# A nanobody against a succinate dehydrogenase subunit, change by change

The target is the succinate dehydrogenase flavoprotein subunit from Rhodobacterales, or possibly one domain of it: MRILQAISVAFTLGACLQANDAAGTVARNTAKTVVNGVVAQKFIGVNAAPITDCVIDNASRGEIFEIAKAGATSVIPATVEIVTGIAPRPDTMHCISKNGLGLFT

The starting binder is a 119-residue nanobody: QVQLQESGGGLVQPGGSLRLSCAASGFTSDPDFMSWVRQAPGEGREWVSSILVNGDPTYYADSVKGRFTIARDNVKNTLYLLMDSLKSDDTAVYYCARFYVSPLFSLSWGQGTQVTVSS

Predicted starting complex, target first:
Amino acid sequence: MRILQAISVAFTLGACLQANDAAGTVARNTAKTVVNGVVAQKFIGVNAAPITDCVIDNASRGEIFEIAKAGATSVIPATVEIVTGIAPRPDTMHCISKNGLGLFT
Amino acid sequence: QVQLQESGGGLVQPGGSLRLSCAASGFTSDPDFMSWVRQAPGEGREWVSSILVNGDPTYYADSVKGRFTIARDNVKNTLYLLMDSLKSDDTAVYYCARFYVSPLFSLSWGQGTQVTVSS
């Protein structure tokens, strides 16, 4: 029975670590959906994922969580301001310029 | 009503040089970046070079580094691509693009200019 309790403790610790990774993963995926929806409104009929990925890859964790809130509610002007605050960063702009322009046919 | 028009393309021998221009007309705010993209016959679009407006940092695809130079003239609203040491693999239609982050991502393209490198 002691081996089962040790396994249970390890599962509890692993679950906390997995929950933190899972929350970050869920927030990142939700933020991708939100950003992709915002970008796709401007580029109708185009796969917005390359631009979305550039924005998300250059966002802080806190910015990702703030964007992800719009997935549970709606995109508001503050959500758009966060996204447009990330986009002009040099690394984000470089990423978009390199990877995002192939969207247009 | 932003319009972009490329020019300066043509037929050139390997090792030759060309200067492409991309003139913007109409009511324009400054873009956040400008780029050159090319498309060879039967292939997808390939990014060539970009210049960011803030501070004018430049970026190049590995295939063109050291041979191509991107530059801009703010007074003329014109983007340039100086192409040296041209190779047959550089044969493509070259497009310029202007990208705007505000108010929410927009992109303007030109009509393209043909570059043909043939001996």
């Amino acid at each position: 029975m002691r081996i089962l309790q040790a396994i249970s403790v390890a599962f509890t610790l692993g679950a906390c670590l997995q929950a933190n990774d899972a929350a970050g993963t869920v927030a990142r995926n939700t933020a991708k959906t939100v950003v992709n929806g915002v970008v796709a409104q401007k580029f109708i009929g185009v796969n917005a994922a390359p631009i979305t990925d550039c924005v998300i890859d250059n966002a802080s964790r806190g910015e990702i969580f703030e964007i992800a809130k719009a997935g549970a509610t709606s995109v508001i002007p503050a959500t758009v301001e966060i996204v447009t605050g990330i986009a002009p960063r040099p690394d984000t702009m470089h990423c978009i310029s390199k990877n995002g322009l192939g969207l247009f046919t | 009503q932003v319009q972009l028009q490329e020019s300066g393309g043509g037929l050139v021998q390997p090792g030759g040089s060309l200067r492409l221009s991309c003139a913007a007309s109409g009511f324009t705010s400054d873009p956040d970046f400008m780029s050159w993209v090319r498309q060879a016959p039967g292939e997808g679009r390939e990014w060539v070079s970009s210049i960011l407006v803030n501070g004018d940092p430049t970026y190049y695809a590995d295939s063109v580094k050291g041979r191509f130079t991107i530059a801009r003239d703010n007074v003329k609203n014109t983007l340039y691509l100086l192409m040296d040491s041209l190779k047959s693999d550089d044969t493509a239609v070259y497009y310029c693009a202007r990208f705007y982050v505000s108010p929410l991502f927009s992109l303007s393209w030109g009509q393209g200019t043909q570059v043909t490198v043939s001996s």

The site is mostly helical and largely hydrophobic. The binder's CDR1 and CDR2 loops meet target residues such as M93, H94 and S97, while CDR3 reaches V39, K42, I51 and A87. Framework residues help cover target L101 and F104.

Numbering is sequential along each chain and follows no antibody scheme. All structures and binding effects here are computed, with nothing measured at the bench. Each candidate is built on, and compared with, the best design so far, called the reference.

## CDR2 and the base of CDR3

Does P57T/L107V make a stronger binder, a weaker one, or no difference?

Prediction: a stronger binder. In CDR3, the shorter valine keeps target F104 and gives up target L101, while CDR2 position 57 makes no steady contact before or after. Binder F99 and F105 now also reach target F104, though a few other contacts lapse. CDR3 may settle better around that ring, but neither change can be credited alone. Both enter the reference.

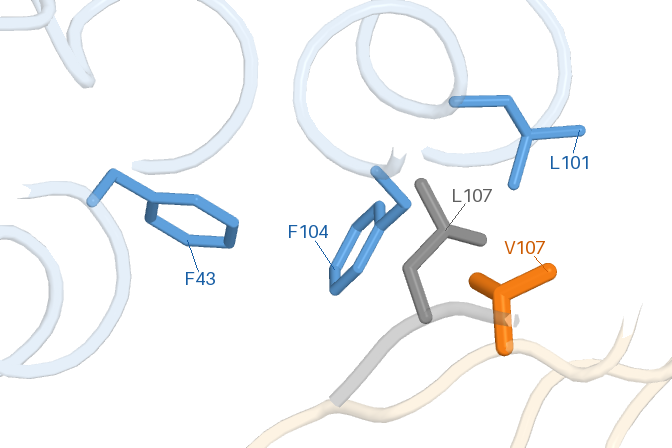
L107V beside target F43, L101 and F104, with the old side chain gray, the new one orange and the target's residues blue. Each close-up shows one of several predicted models, with close polar atoms joined by dashes; the description keeps to bonds found in a majority of the models.

Does F99L make the binder–target association less stable?

Prediction: yes, much less stable. The CDR3 phenylalanine spans target I96 and F104, whereas leucine meets only L101. Binder V101 also loses target T84. Both side chains are hydrophobic, so the ring's breadth and shape probably matter.

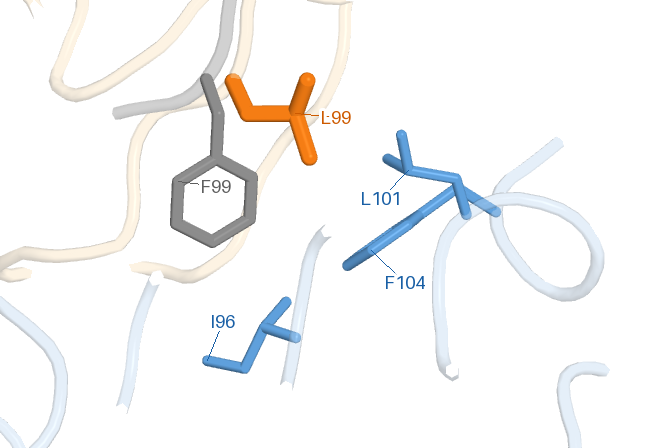
F99L with target I96, L101 and F104.

## CDR1

What is the expected effect of F33L/S35Y on binding?

Prediction: diminished binding. Binder F33 covers target M93, I96, S97 and L101, and leucine keeps only M93 and S97. The new tyrosine rests against target L101, which serine only grazes. That apparently fails to repay the lost coverage, although either change could carry the cost.

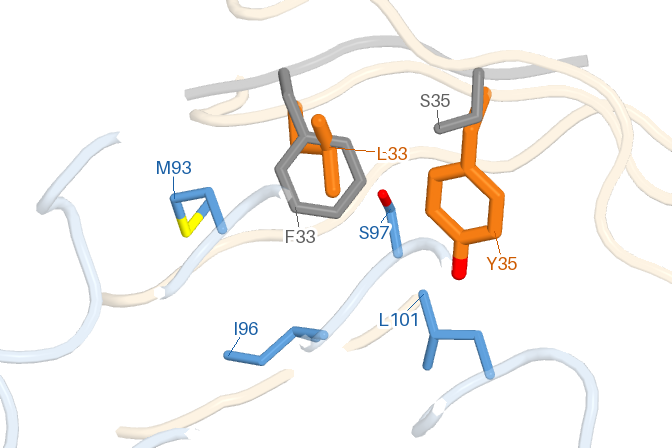
F33L/S35Y with target M93, I96, S97 and L101.

Is binding gained or reduced with D30G?

Prediction: reduced. Neither residue at this CDR1 position touches the target consistently, so contacts do not explain the result. Glycine may make the loop more flexible.

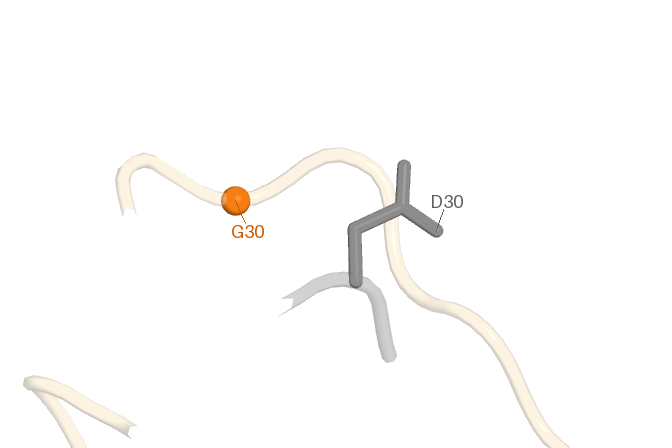
D30G, with the old binder overlaid on the new pose and no target residue near enough to draw.

## Along CDR3

Where does L104Y belong: stronger binder, weaker binder, or no change?

Prediction: weaker binder. Binder L104 lies against target V38 and K42, and its backbone hydrogen-bonds to K42. Tyrosine retains only the packing against K42. Next door, binder F105 trades target I51 and F104 for K42 and F43, suggesting that the bulky ring displaces its neighbour.

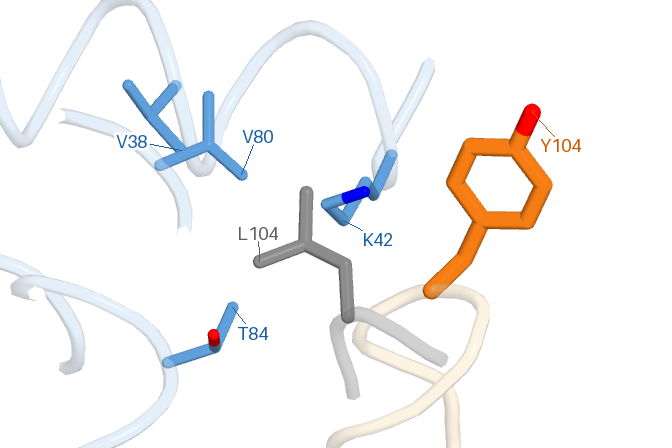
L104Y with target V38, K42, V80 and T84.

Is the complex less stable with S106Y/V107Y?

Prediction: yes, by a wide margin. Binder position 106 still only skims the target, while Y107 leaves target F104 for F43 and L103. Despite some new framework contacts, binder F33, W47 and V101 lose target L101, S97 and T84, respectively. The added rings together may be too large for this part of the interface.

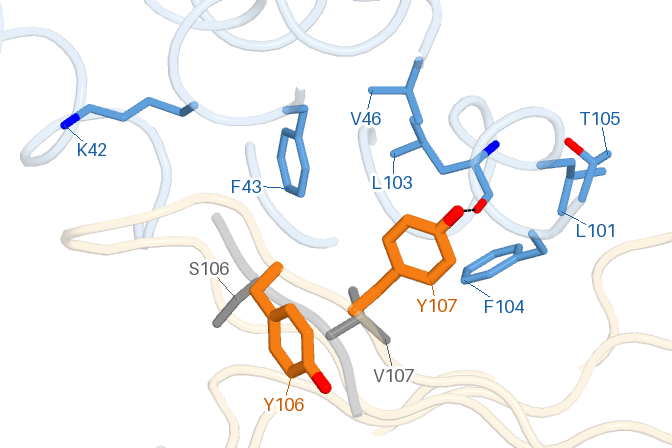
S106Y/V107Y with target K42, F43, L103 and F104 among the residues drawn.

What should we expect L104I to do to binding?

Prediction: essentially nothing, and the reference keeps leucine. Isoleucine stays against target K42, plausibly along the lysine's hydrocarbon stem. It loses target V38 and the backbone hydrogen bond, so neither seems essential.

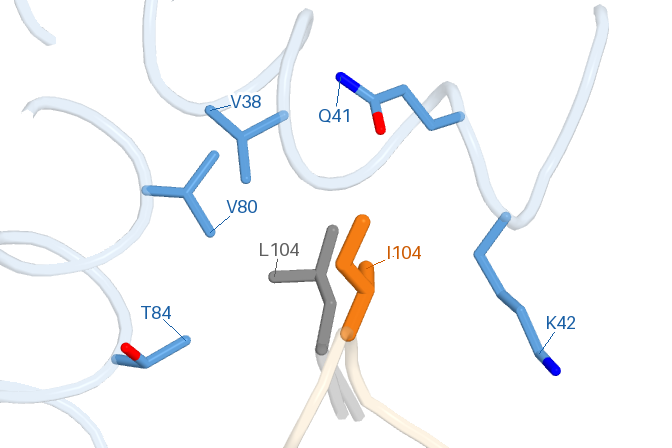
L104I with target V38, Q41, K42, V80 and T84.

Does V101W gain binding or reduce it?

Prediction: binding is reduced. Binder V101 nestles against target T84, A87 and P88. Tryptophan gives up P88 and extends to M93 and I96, while binder F105 loses target A87. The large indole reaches further but may crowd the loop.

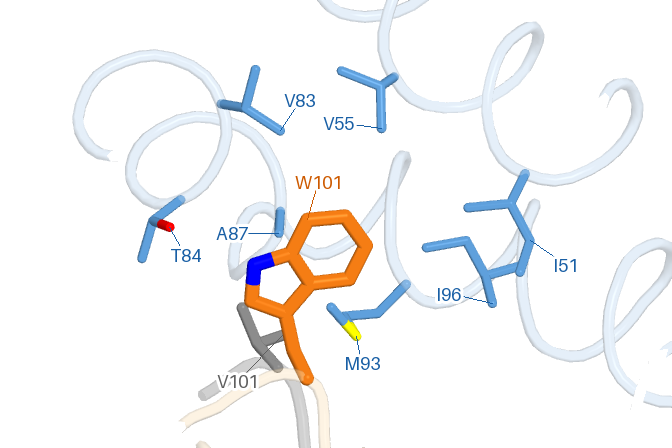
V101W with nearby target residues, including T84, A87, M93 and I96.

Is the V101A/V107A candidate stronger, weaker or unchanged as a binder?

Prediction: weaker. Binder A101 only brushes target T84 and A87 and no longer reaches P88, while A107 keeps target F104. Lost packing at binder position 101 is the more visible explanation, though the pair does not isolate it.

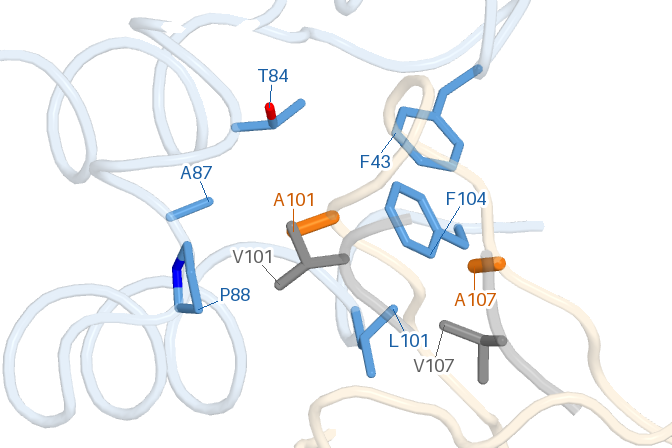
V101A/V107A with target F43, T84, A87, P88, L101 and F104.

Does V101S/F105I destabilize the association?

Prediction: yes, it becomes less stable. The small, polar serine lets go of target T84, A87 and P88. At binder position 105, isoleucine keeps target V39 and I51 and adds F43, but loses A87, F104 and a backbone hydrogen bond to K42. Both changes remove nonpolar surface, and either could be responsible.

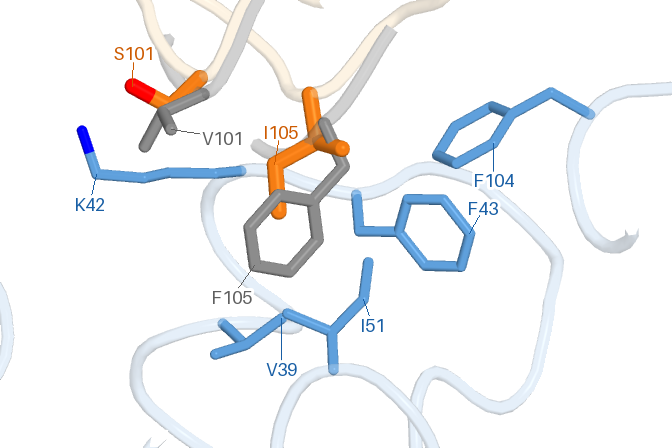
V101S/F105I with target V39, K42, F43, I51 and F104, the old binder overlaid on the new pose.

## Around the target's P88 to L101 stretch

How is Y59G/S106G expected to affect binding?

Prediction: it sharply diminishes binding. In the reference, CDR2's Y59 leans on target H94, and CDR3's S106 lightly touches target K42 and F104. This candidate cannot be placed reliably on the target, so its contacts are unknown. Losing a ring and loosening two loops are both plausible causes.

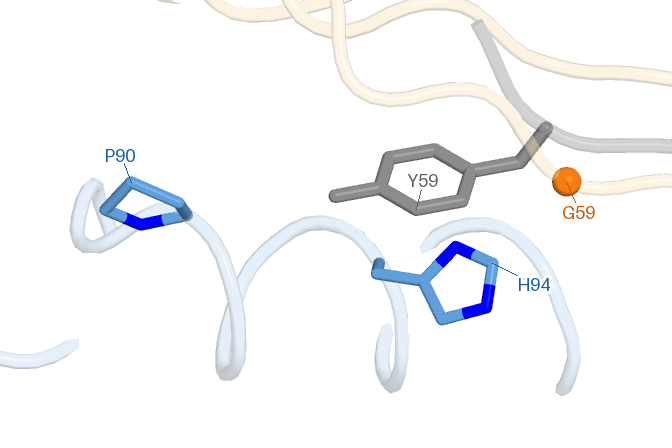
Y59G with target P90 and H94.

With D32P/S35R, is binding gained or reduced?

Prediction: greatly reduced. In CDR1, D32 originally grazes target P88 and M93, and S35 grazes target S97 and L101. No trustworthy bound arrangement emerges afterwards. Proline may strain the loop, or arginine may force bulk and charge against a hydrophobic surface.

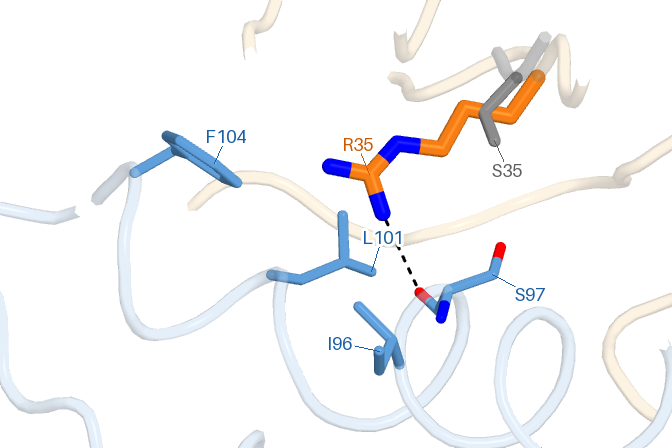
S35R with target I96, S97, L101 and F104.

Which bin fits V101I: stronger binder, weaker binder, or no change?

Prediction: stronger binder. Isoleucine preserves valine's contacts with target T84, A87 and P88 and adds M93. Binder F99 gains target L101, and binder F105 gains target V83. One extra carbon seems to fill the space without tryptophan's crowding. V101I joins P57T/L107V in the reference.

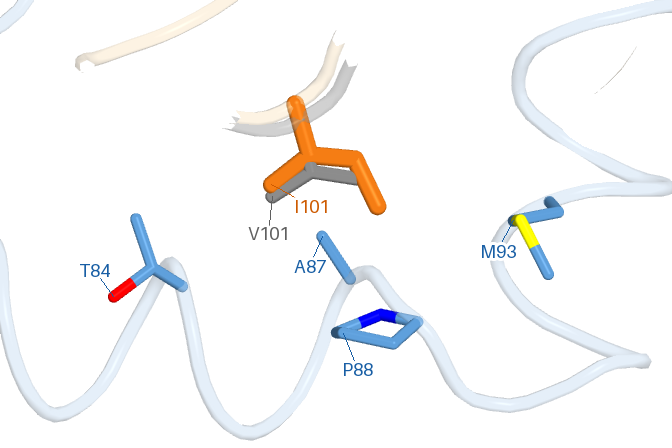
V101I with target T84, A87, P88 and M93.

## CDR3 from stem to tip

On this reference, does F99L make the association less stable?

Prediction: yes, far less stable. Binder F99 now bridges target I96, L101 and F104, and leucine holds only L101. Binder F33 loses target L101, and I101 loses target T84. A large penalty in both backgrounds suggests that the ring supports the packing around it.

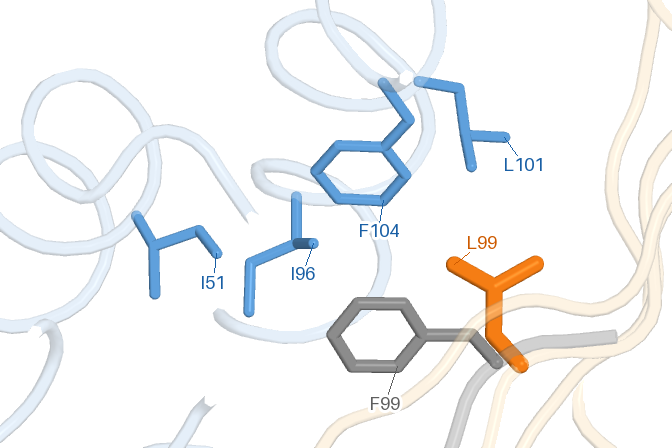
F99L with target I51, I96, L101 and F104.

What effect on binding is expected from Y100S?

Prediction: a large loss. Neither tyrosine nor serine makes lasting contact with the target. Binder F99 loses target L101 and W109 gains target F104, which hardly explains so large an effect. The tyrosine may brace CDR3 from within the nanobody.

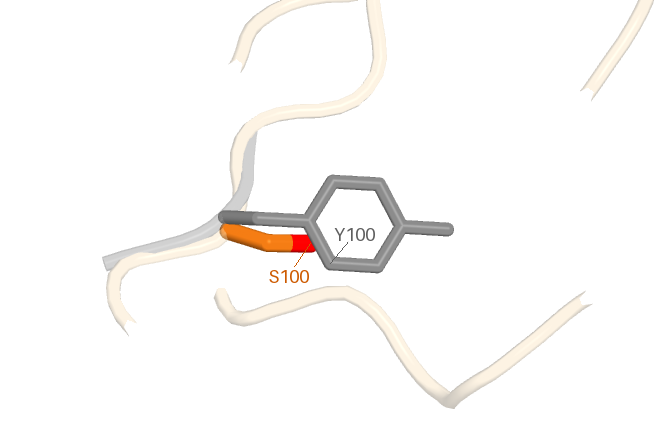
Y100S, with no target residue close enough to be shown.

Does binding rise or fall with F99L/L104G?

Prediction: it falls steeply. Binder L99 keeps target F104 but loses I96 and L101, and glycine abandons target K42. The nanobody shifts, losing contacts through its F33, W47 and I101. F99L is already costly alone, so this pair cannot reveal glycine's share.

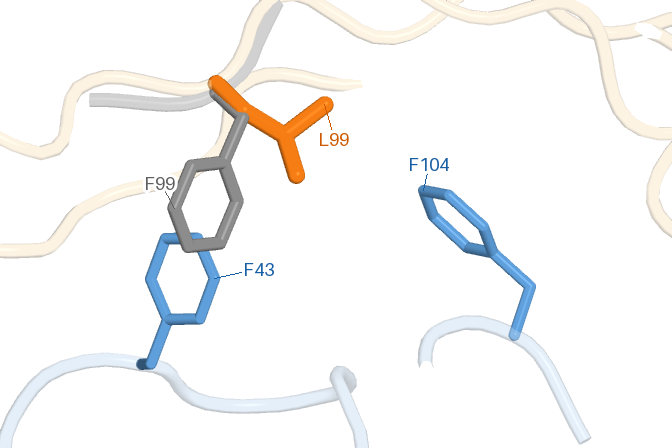
F99L with target F43 and F104, the old binder overlaid on the new pose.

Does D32S/L104G leave the binder stronger, weaker or the same?

Prediction: much weaker. Binder position 32 just brushes target M93 either way, while glycine keeps only a trace of leucine's contact with target K42. The binder moves again, and its F99 loses target I96. The recurring glycine is the likelier cause, though it has company here too.

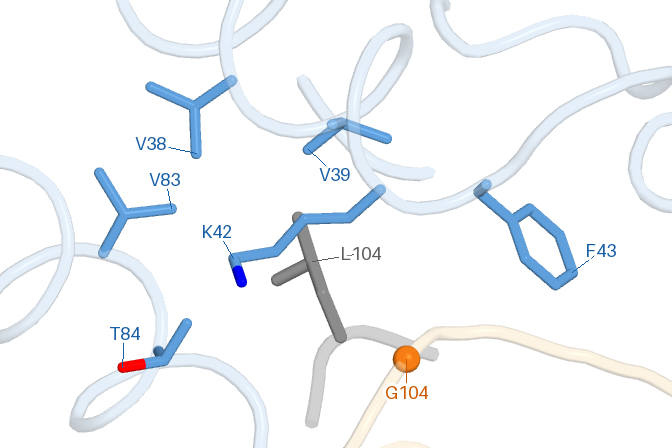
L104G from the paired change, with target V38, V39, K42, F43, V83 and T84.

Does L104G alone make the complex less stable?

Prediction: yes, much less stable. Packing against target K42 gives way to a faint touch on F43. The pose slips, and binder F33, F99 and I101 lose target L101, I96 and T84, respectively. Glycine is enough to do this, probably by removing a supporting side chain and freeing the backbone.

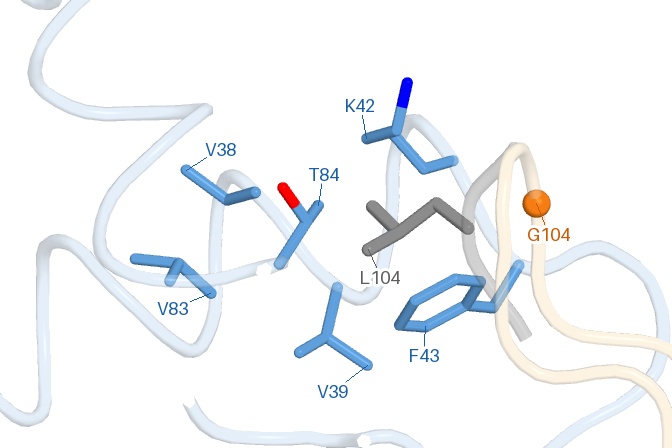
L104G with target V38, V39, K42, F43, V83 and T84.

What is L104T/F105I expected to do to binding?

Prediction: diminish it greatly. In the reference, binder L104 rests on target K42, and F105 spans target V39, I51, V83, A87 and F104. The candidate has no dependable placement from which to read new contacts. Shrinking both neighbours, and making one polar, may remove too much of the loop's hydrophobic surface.

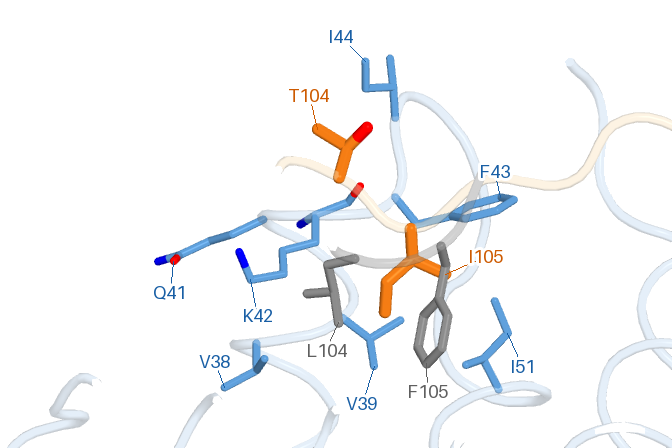
L104T/F105I with nearby target residues, including V39, K42, F43 and I51.

## The whole interface

The best design overall carries P57T/V101I/L107V. It is predicted to bind far better than the start, with moderate confidence in the modelled interface.

Its sequence is: QVQLQESGGGLVQPGGSLRLSCAASGFTSDPDFMSWVRQAPGEGREWVSSILVNGDTTYYADSVKGRFTIARDNVKNTLYLLMDSLKSDDTAVYYCARFYISPLFSVSWGQGTQVTVSS

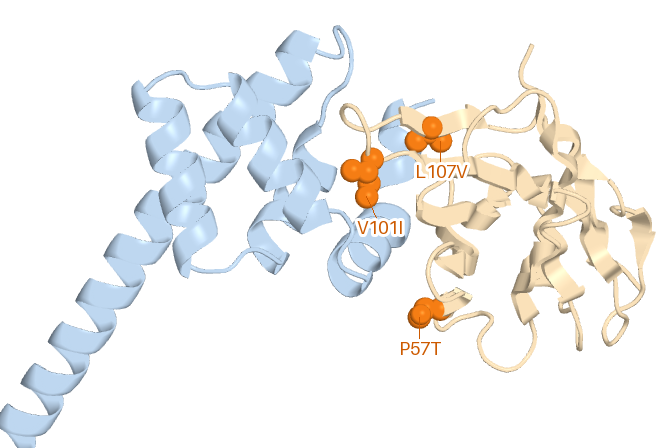
The final complex, with the target pale blue, the binder pale orange and the P57T/V101I/L107V side chains as orange spheres.

For this target, the predictions favor a hydrophobic face built on aromatic rings. Binder F33 covers target M93, I96, S97 and L101; F99 bridges target I96, L101 and F104; and F105 spans target V39, I51, V83, A87 and F104. The case for F99 is the firmest, since the other two are changed only in pairs. Around them, binder W47, L52, Y59 and W109 add packing, and S50 hydrogen-bonds to target S97.

Between the rings, the predictions favor medium-sized aliphatic side chains. Binder position 101 does best with isoleucine, ahead of valine and then tryptophan. Position 104 takes leucine or isoleucine against target K42. Valine at binder position 107 is favored together with T57, though their contributions remain unseparated.

The predictions argue against leucine at binder position 99, tryptophan at 101, tyrosine or glycine at 104, and paired tyrosines at 106 and 107. They also favor keeping binder D30 and Y100, which make no steady target contact but may hold the loops in shape.